Designing a minibinder for dTTP/UTP pyrophosphatase

Target, a dTTP/UTP pyrophosphatase from Bacteroidota: MNSTRNLILASNSPRRKELLTNLGLTFEVRVKEVDENYPPELARAEVAEYLAAHKASFYQEGLNPEDVIITADTIVCLDELVLNKPYDHAQATRMLTMLSGRSHEVYTGVCLLSQEKSLVFHDVTTVHFRDFTREEIDFYINTYKPFDKAGSYGAQDWLGLVGIERIEGSYFNVMGLPVHRLYQELQTF

Starting binder: MARFNLSAEELTGREWQELLEEYYREIEESGVELTREERREIEEGILNNEDAEEVYERILRRR

Folding the sequences together gives this model.
Amino acid sequence: MNSTRNLILASNSPRRKELLTNLGLTFEVRVKEVDENYPPELARAEVAEYLAAHKASFYQEGLNPEDVIITADTIVCLDELVLNKPYDHAQATRMLTMLSGRSHEVYTGVCLLSQEKSLVFHDVTTVHFRDFTREEIDFYINTYKPFDKAGSYGAQDWLGLVGIERIEGSYFNVMGLPVHRLYQELQTF
Amino acid sequence: MARFNLSAEELTGREWQELLEEYYREIEESGVELTREERREIEEGILNNEDAEEVYERILRRR
Repeated sequence: MNSTRNLILASNSPRRKELLTNLGLTFEVRVKEVDENYPPELARAEVAEYLAAHKASFYQEGLNPEDVIITADTIVCLDELVLNKPYDHAQATRMLTMLSGRSHEVYTGVCLLSQEKSLVFHDVTTVHFRDFTREEIDFYINTYKPFDKAGSYGAQDWLGLVGIERIEGSYFNVMGLPVHRLYQELQTF
Repeated sequence: MARFNLSAEELTGREWQELLEEYYREIEESGVELTREERREIEEGILNNEDAEEVYERILRRR
């Protein structure tokens, strides 16, 4: 990464802040409200990349020459569904019930934006869940309140600890940032 | 036989997958090939507690 860059994380996610901090990066946080609509013909990685780039576009005005905006969007894909954050407790229950005993894909799209250029990329991780009981699902939702998480769960909390049988790909991508790829891209952006 | 009765909200992910695959197979056997967007619309309807048949009929009316 060019040492003169001013990194700006455009996310409220505590997980993304923690991941960047643990990379040893200095950054500020700047968040704007952005709709999460996407064209219905998009699927999987296309959705995650579109949403990351869409968020980034709202920061174009007001960038200083040294600024680099980092946006990200994480989705969970099961069958044809694109799962984002649940609207309420009932939807969270339905999401976890549908994910139970199956594999699903987690996509995180990332956009880097400066005055001169942009870069969009993604990573994908496959997560394998064991069968959950309804009591486990209810306990998790009531205790951990995963309403800010795509697919209604976080891999780093209780459901990930007791429920994930196997992960194929980056664990950190599931947390919300494909940091191995992000670090490499920042070196040359 | 229940046509994706709402009580099916209690199905496990595996049971859900099997029912959905059977539903799509029946549609295909009737001569209709659903697009990815149409399948997503059905699945989103079910995620939001809509009747799958009503979603499917809505799709057919748009064609």

All structures and binding outcomes here are computational estimates, and none has been measured.

The first step changes the starting binder by Q17M and R36Y, and predicted binding is far weaker. Q17, on helix 1, hydrogen-bonds to target R102, while R36, on helix 2, bonds to the backbone of target E41 and rests against A43 and E80. The variant cannot be placed reliably, and neither change can be singled out. The parent sequence, meaning the best design so far and the basis of each step, stays the same.

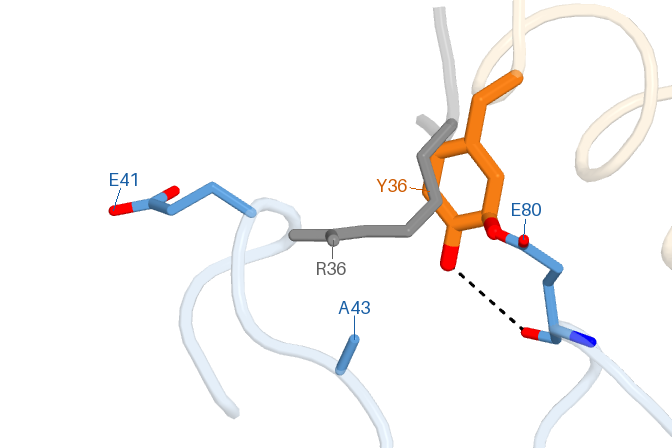
R36Y, with the old side chain gray, the new one orange and target E41, A43 and E80 blue. Throughout, dashed lines are the polar contacts of just the one model drawn; some don't hold up in repeat predictions, and the text doesn't count them.

Next comes G13L, and computed binding drops sharply. G13, on helix 1, forms backbone-to-backbone hydrogen bonds with target T97 and S100. With leucine there is no dependable binding geometry, probably because such a close approach leaves little room for a side chain. Glycine stays.

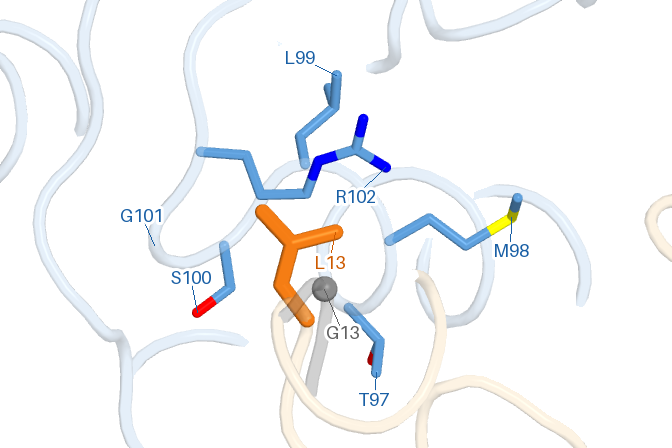
G13L laid onto the parent's pose, beside target T97 through R102.

L47M, on helix 2, leaves predicted binding about level and is not kept. The backbone hydrogen bond to target R94 survives, while side-chain packing moves from R94 to target M98, so a flexible nonpolar replacement seems acceptable. Binder R39 loses its salt bridge to target E80 at no evident cost.

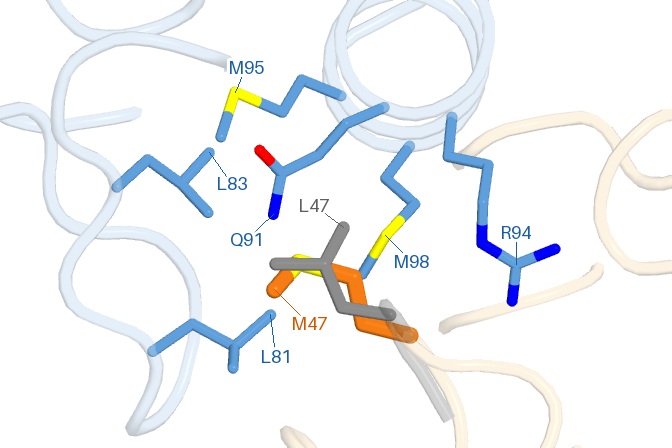
L47M among target L81, L83, Q91, R94, M95 and M98.

R14S with R36L is expected to make little difference. R14 bonds to the backbone of target G101 and pairs with D131; serine hydrogen-bonds to D131 instead. L36 has no lasting contact. The binder shifts, and G13 trades its bonds to target T97 and S100 for one to D131. New contacts may offset the losses, and the parent sequence stands.

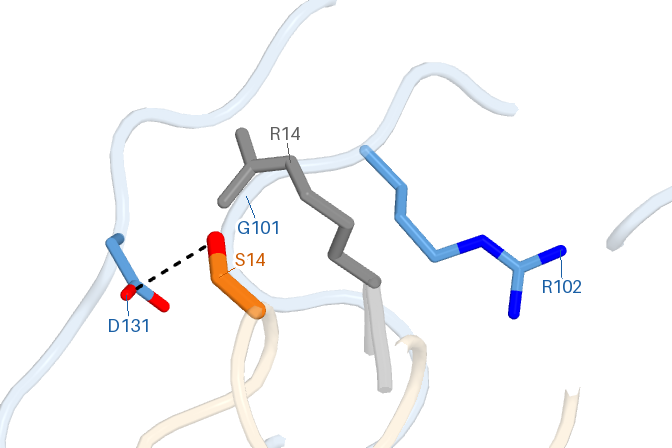
R14S near target G101, R102 and D131.

Combining L11T and G13Y makes predicted binding much weaker, and both are dropped. In the parent, L11 only grazes target T97, whereas G13 lies against the target backbone. The variant has no trustworthy placement. Crowding at position 13 would fit the G13L result, though L11T may contribute.

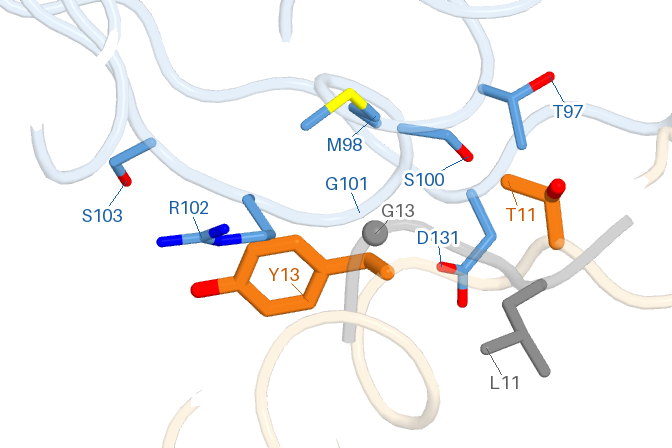
G13Y and L11T laid onto the parent's pose, near target T97, S100, R102 and D131.

L20F and E44K together are expected to hurt badly and are discarded. L20 sits at the edge of contact with target D79, and E44 lies against target L81. One change adds bulk and the other reverses a charge, but without a reliable model of the complex the cause remains open.

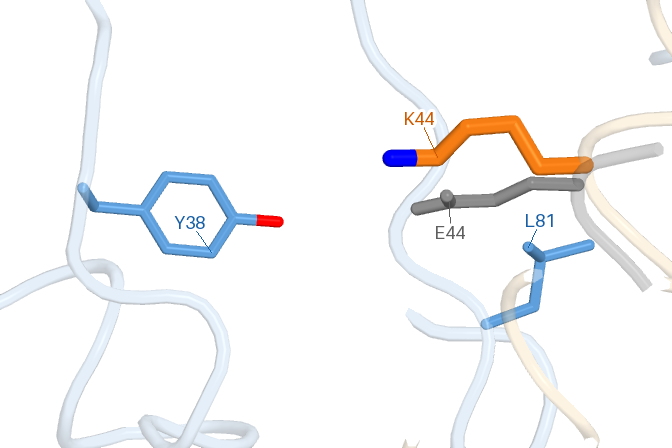
E44K with target Y38 and L81.

With L11N and R36Y, computed binding hardly moves, so the parent sequence is retained. N11 brushes target T97 as leucine does. Y36 keeps the packing against target E80 but gives up the bond to E41. Position 36 thus appears tolerant, which casts suspicion on Q17M in the first step.

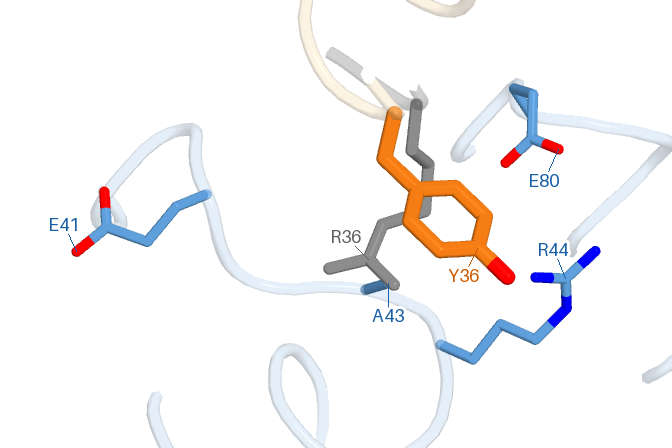
R36Y beside target E41, A43, R44 and E80.

The next step makes the loop changes A8L and E10N, and computed binding goes up. Neither original residue has a persistent contact. L8 now nestles against target R94, T97 and M98, and its backbone bonds to target R134, which N10 only skims. The binder repositions: L11 also bonds to R134 through its backbone, R40 reaches target L81, and G13 releases target T97 and S100. Leucine covering nonpolar surface is a plausible cause, although it is not tested alone. Both changes enter the parent sequence.

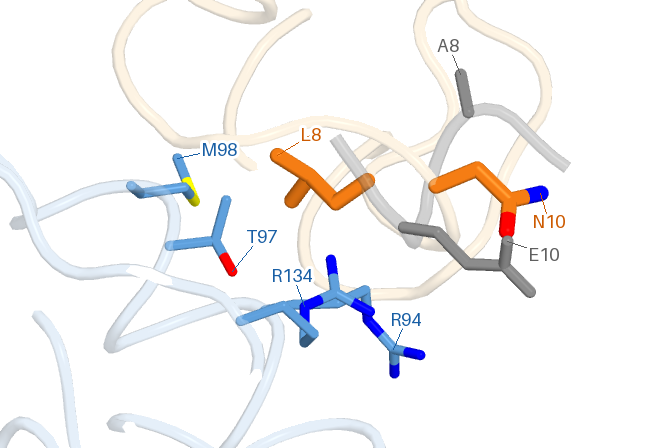
A8L and E10N, with the old binder laid onto the new pose, near target R94, T97, M98 and R134.

L8G with N10G weakens predicted binding greatly and is not adopted. The leucine's packing disappears, binder E9 and L11 lose their backbone bonds to target R134, and E9 loses a salt bridge to target R94. Glycines offer no side chain to bury and probably loosen the loop as well.

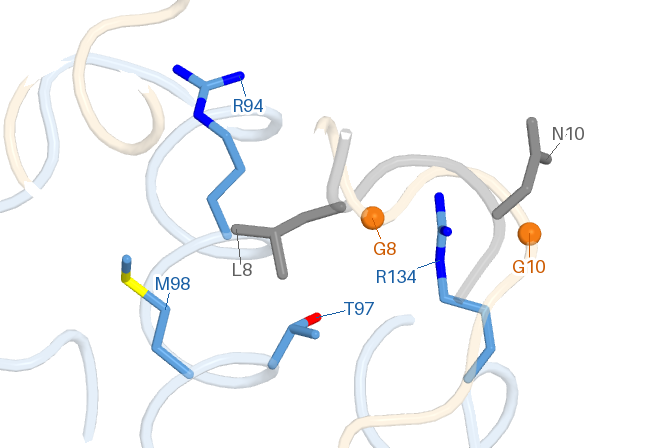
L8G and N10G facing target R94, T97, M98 and R134.

Q17R on its own is expected to help. In the current pose, glutamine bonds to the backbone of target S100 and leans on R102. Arginine preserves both interactions, adds packing on target G101 and forms a salt bridge with D131. Its length and positive charge appear well suited to reaching that carboxylate. Although binder L8 loses its bond to target R134, R17 is carried forward.

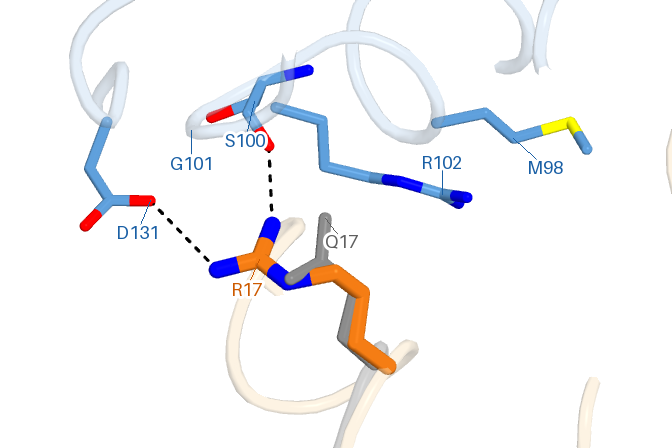
Q17R with target M98, S100, G101, R102 and D131.

After N49E, predicted binding is essentially unchanged. Asparagine scarcely reaches target R94, while glutamate packs against it and forms a salt bridge. The ion pair may only repay the cost of taking water away from the charges. The parent sequence keeps N49.

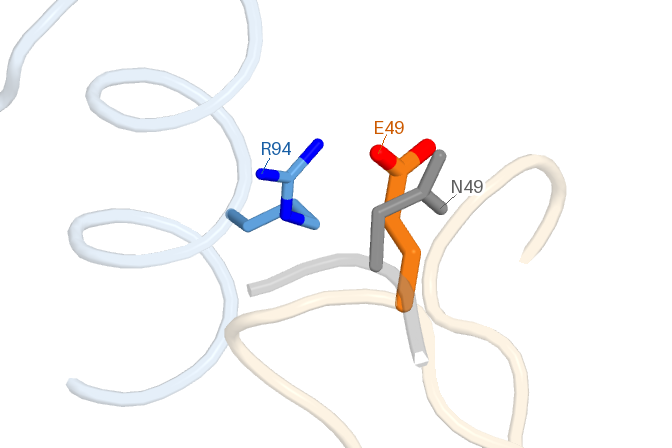
N49E next to target R94.

R17N and L47Q send computed binding far down, and neither is kept. No convincing complex emerges. Asparagine lacks the reach and charge that R17 uses at target D131, and glutamine brings a polar amide to where L47 packs among target Q91, R94, M95 and M98. Either could account for the loss.

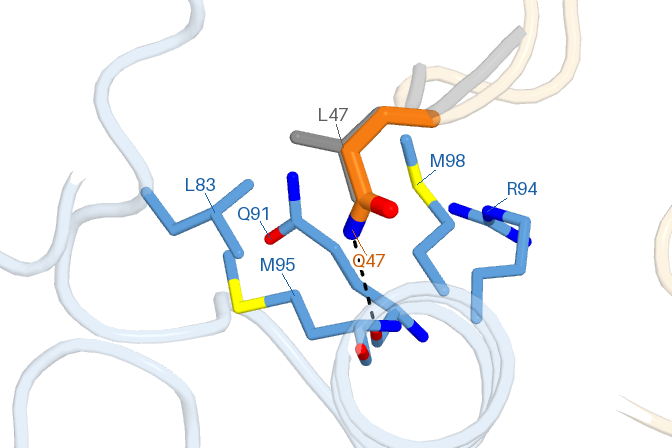
L47Q among target L83, Q91, R94, M95 and M98.

L47F alone is expected to hurt severely. The ring keeps leucine's neighbors and also reaches target L81 and L83, but the backbone bond to R94 goes and the binder moves. R17 loses target S100 and D131 and ends up near the like charge of R102. The larger side chain seems to lever the binder away from useful contacts elsewhere, so leucine remains.

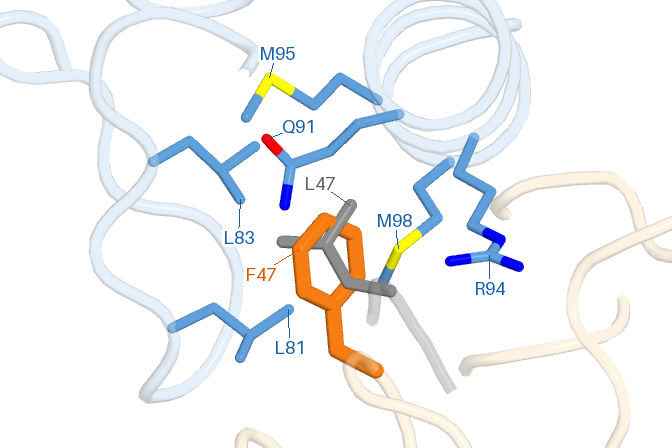
L47F with target L81, L83, Q91, R94, M95 and M98.

Predicted binding is weaker with L6F and E44Q, which are set aside. Position 6 makes no consistent contact before or after, and Q44 rests on target L81 just as glutamate does. Binder R40 loses its packing on L81, but otherwise the contacts explain little.

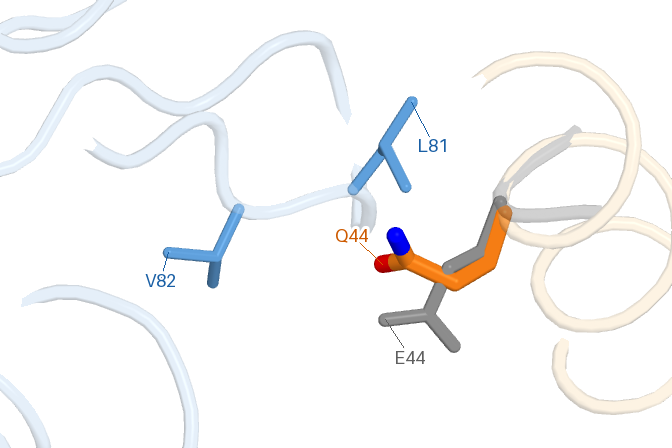
E44Q beside target L81 and V82.

When E43W and N48W are introduced, computed binding falls steeply. E43 only lightly touches target L81 and M98, whereas W43 lies against L78, D79 and L81. W48 exchanges asparagine's hydrogen bond to target Q91 for packing on Y87, and binder R17 comes close to the positive target R102. The lost bond and the repulsion may outweigh the added surface. Neither tryptophan is retained.

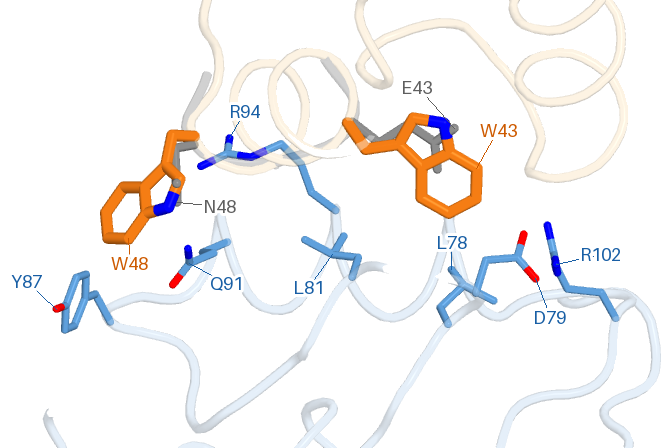
E43W and N48W near target L78, D79, L81, Y87 and Q91.

E9W plus T12H also gives far weaker predicted binding and is dropped. E9's backbone bond to target R134 gives way to tryptophan packing on R94 and T97, and position 12 moves from skimming target T97 to resting on T133. Meanwhile binder L8 loses target R94, T97 and M98, suggesting that the new residues displace it from a site it fills better.

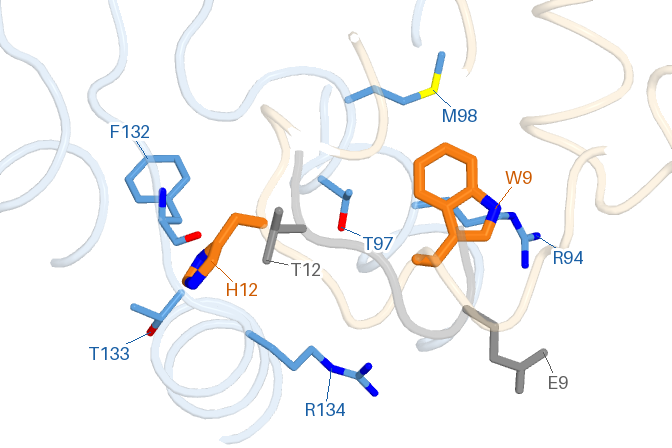
E9W and T12H with target R94, T97, M98, T133 and R134.

The pair N10W and R17Q is expected to hurt a great deal, and the parent sequence stands. W10 finds no stable partner. Q17 still leans on target R102 but lacks arginine's bond to S100 and salt bridge to D131. This agrees with the earlier gain from Q17R, though the tryptophan may share the blame.

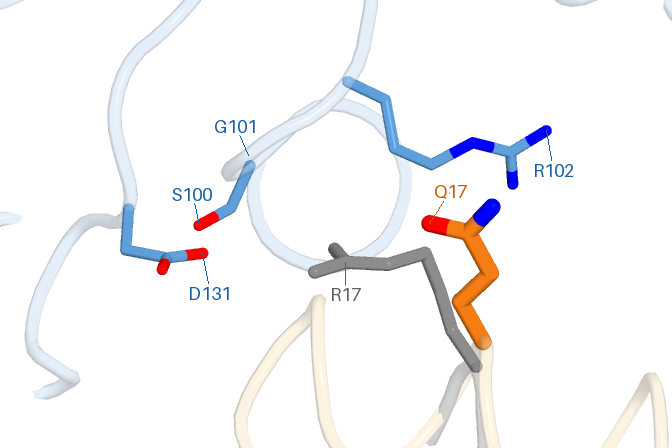
R17Q beside target S100, G101, R102 and D131.

With E9D and W16Y, predicted binding is stronger, and both are kept. D9 only grazes target R134, where E9 has a backbone bond, and Y16 sits on target M98 as tryptophan does. The gains appear at binder E43, which now packs against M98 and forms a salt bridge with target R102, despite nearing the negative D79. A smaller ring at position 16 might let E43 settle in, but the two changes cannot be separated.

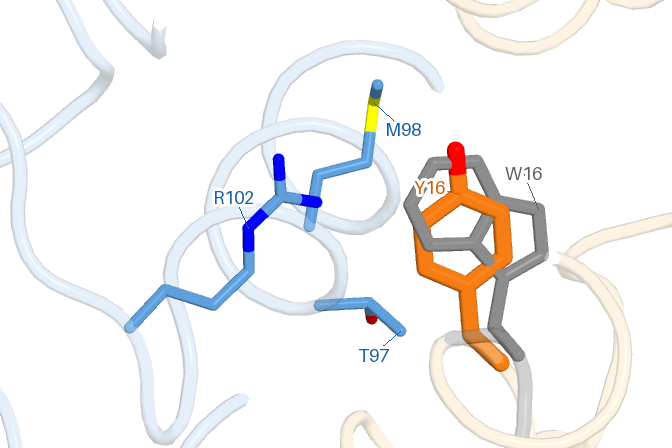
W16Y with target T97, M98 and R102.

The best design overall carries A8L, E9D, E10N, W16Y and Q17R. Its interface is modelled with confidence, and its predicted binding is far stronger than that of the starting binder.

Final binder: MARFNLSLDNLTGREYRELLEEYYREIEESGVELTREERREIEEGILNNEDAEEVYERILRRR

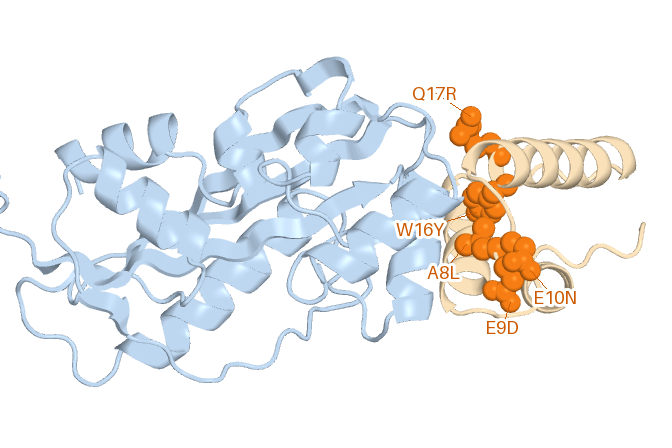
The final complex, with the target pale blue, the binder pale orange and side chains that differ from the start as orange spheres.

The predictions favor a binder that covers the target surface around R94 and M98 with moderately sized, largely nonpolar side chains: leucine at binder position 8, an aromatic such as tyrosine at 16, and leucine or methionine at 47. They also favor arginine at 17, to reach target D131 and the S100 backbone. In support, the binder's L11 backbone bonds to target R134, N48 bonds to target Q91, E43 pairs with target R102, and R40 and E44 cover target L81. Binder positions 14, 36 and 49 look more forgiving.

The predictions disfavor bulk at binder position 13, at least in the starting pose, and phenylalanine at 47. Paired changes also argue against glycines at 8 and 10, shorter or uncharged residues at 17, replacing E44, and tryptophans at 9, 10, 43 or 48. Added contact is not expected to help when it pulls L8 or R17 away from its partners on the target.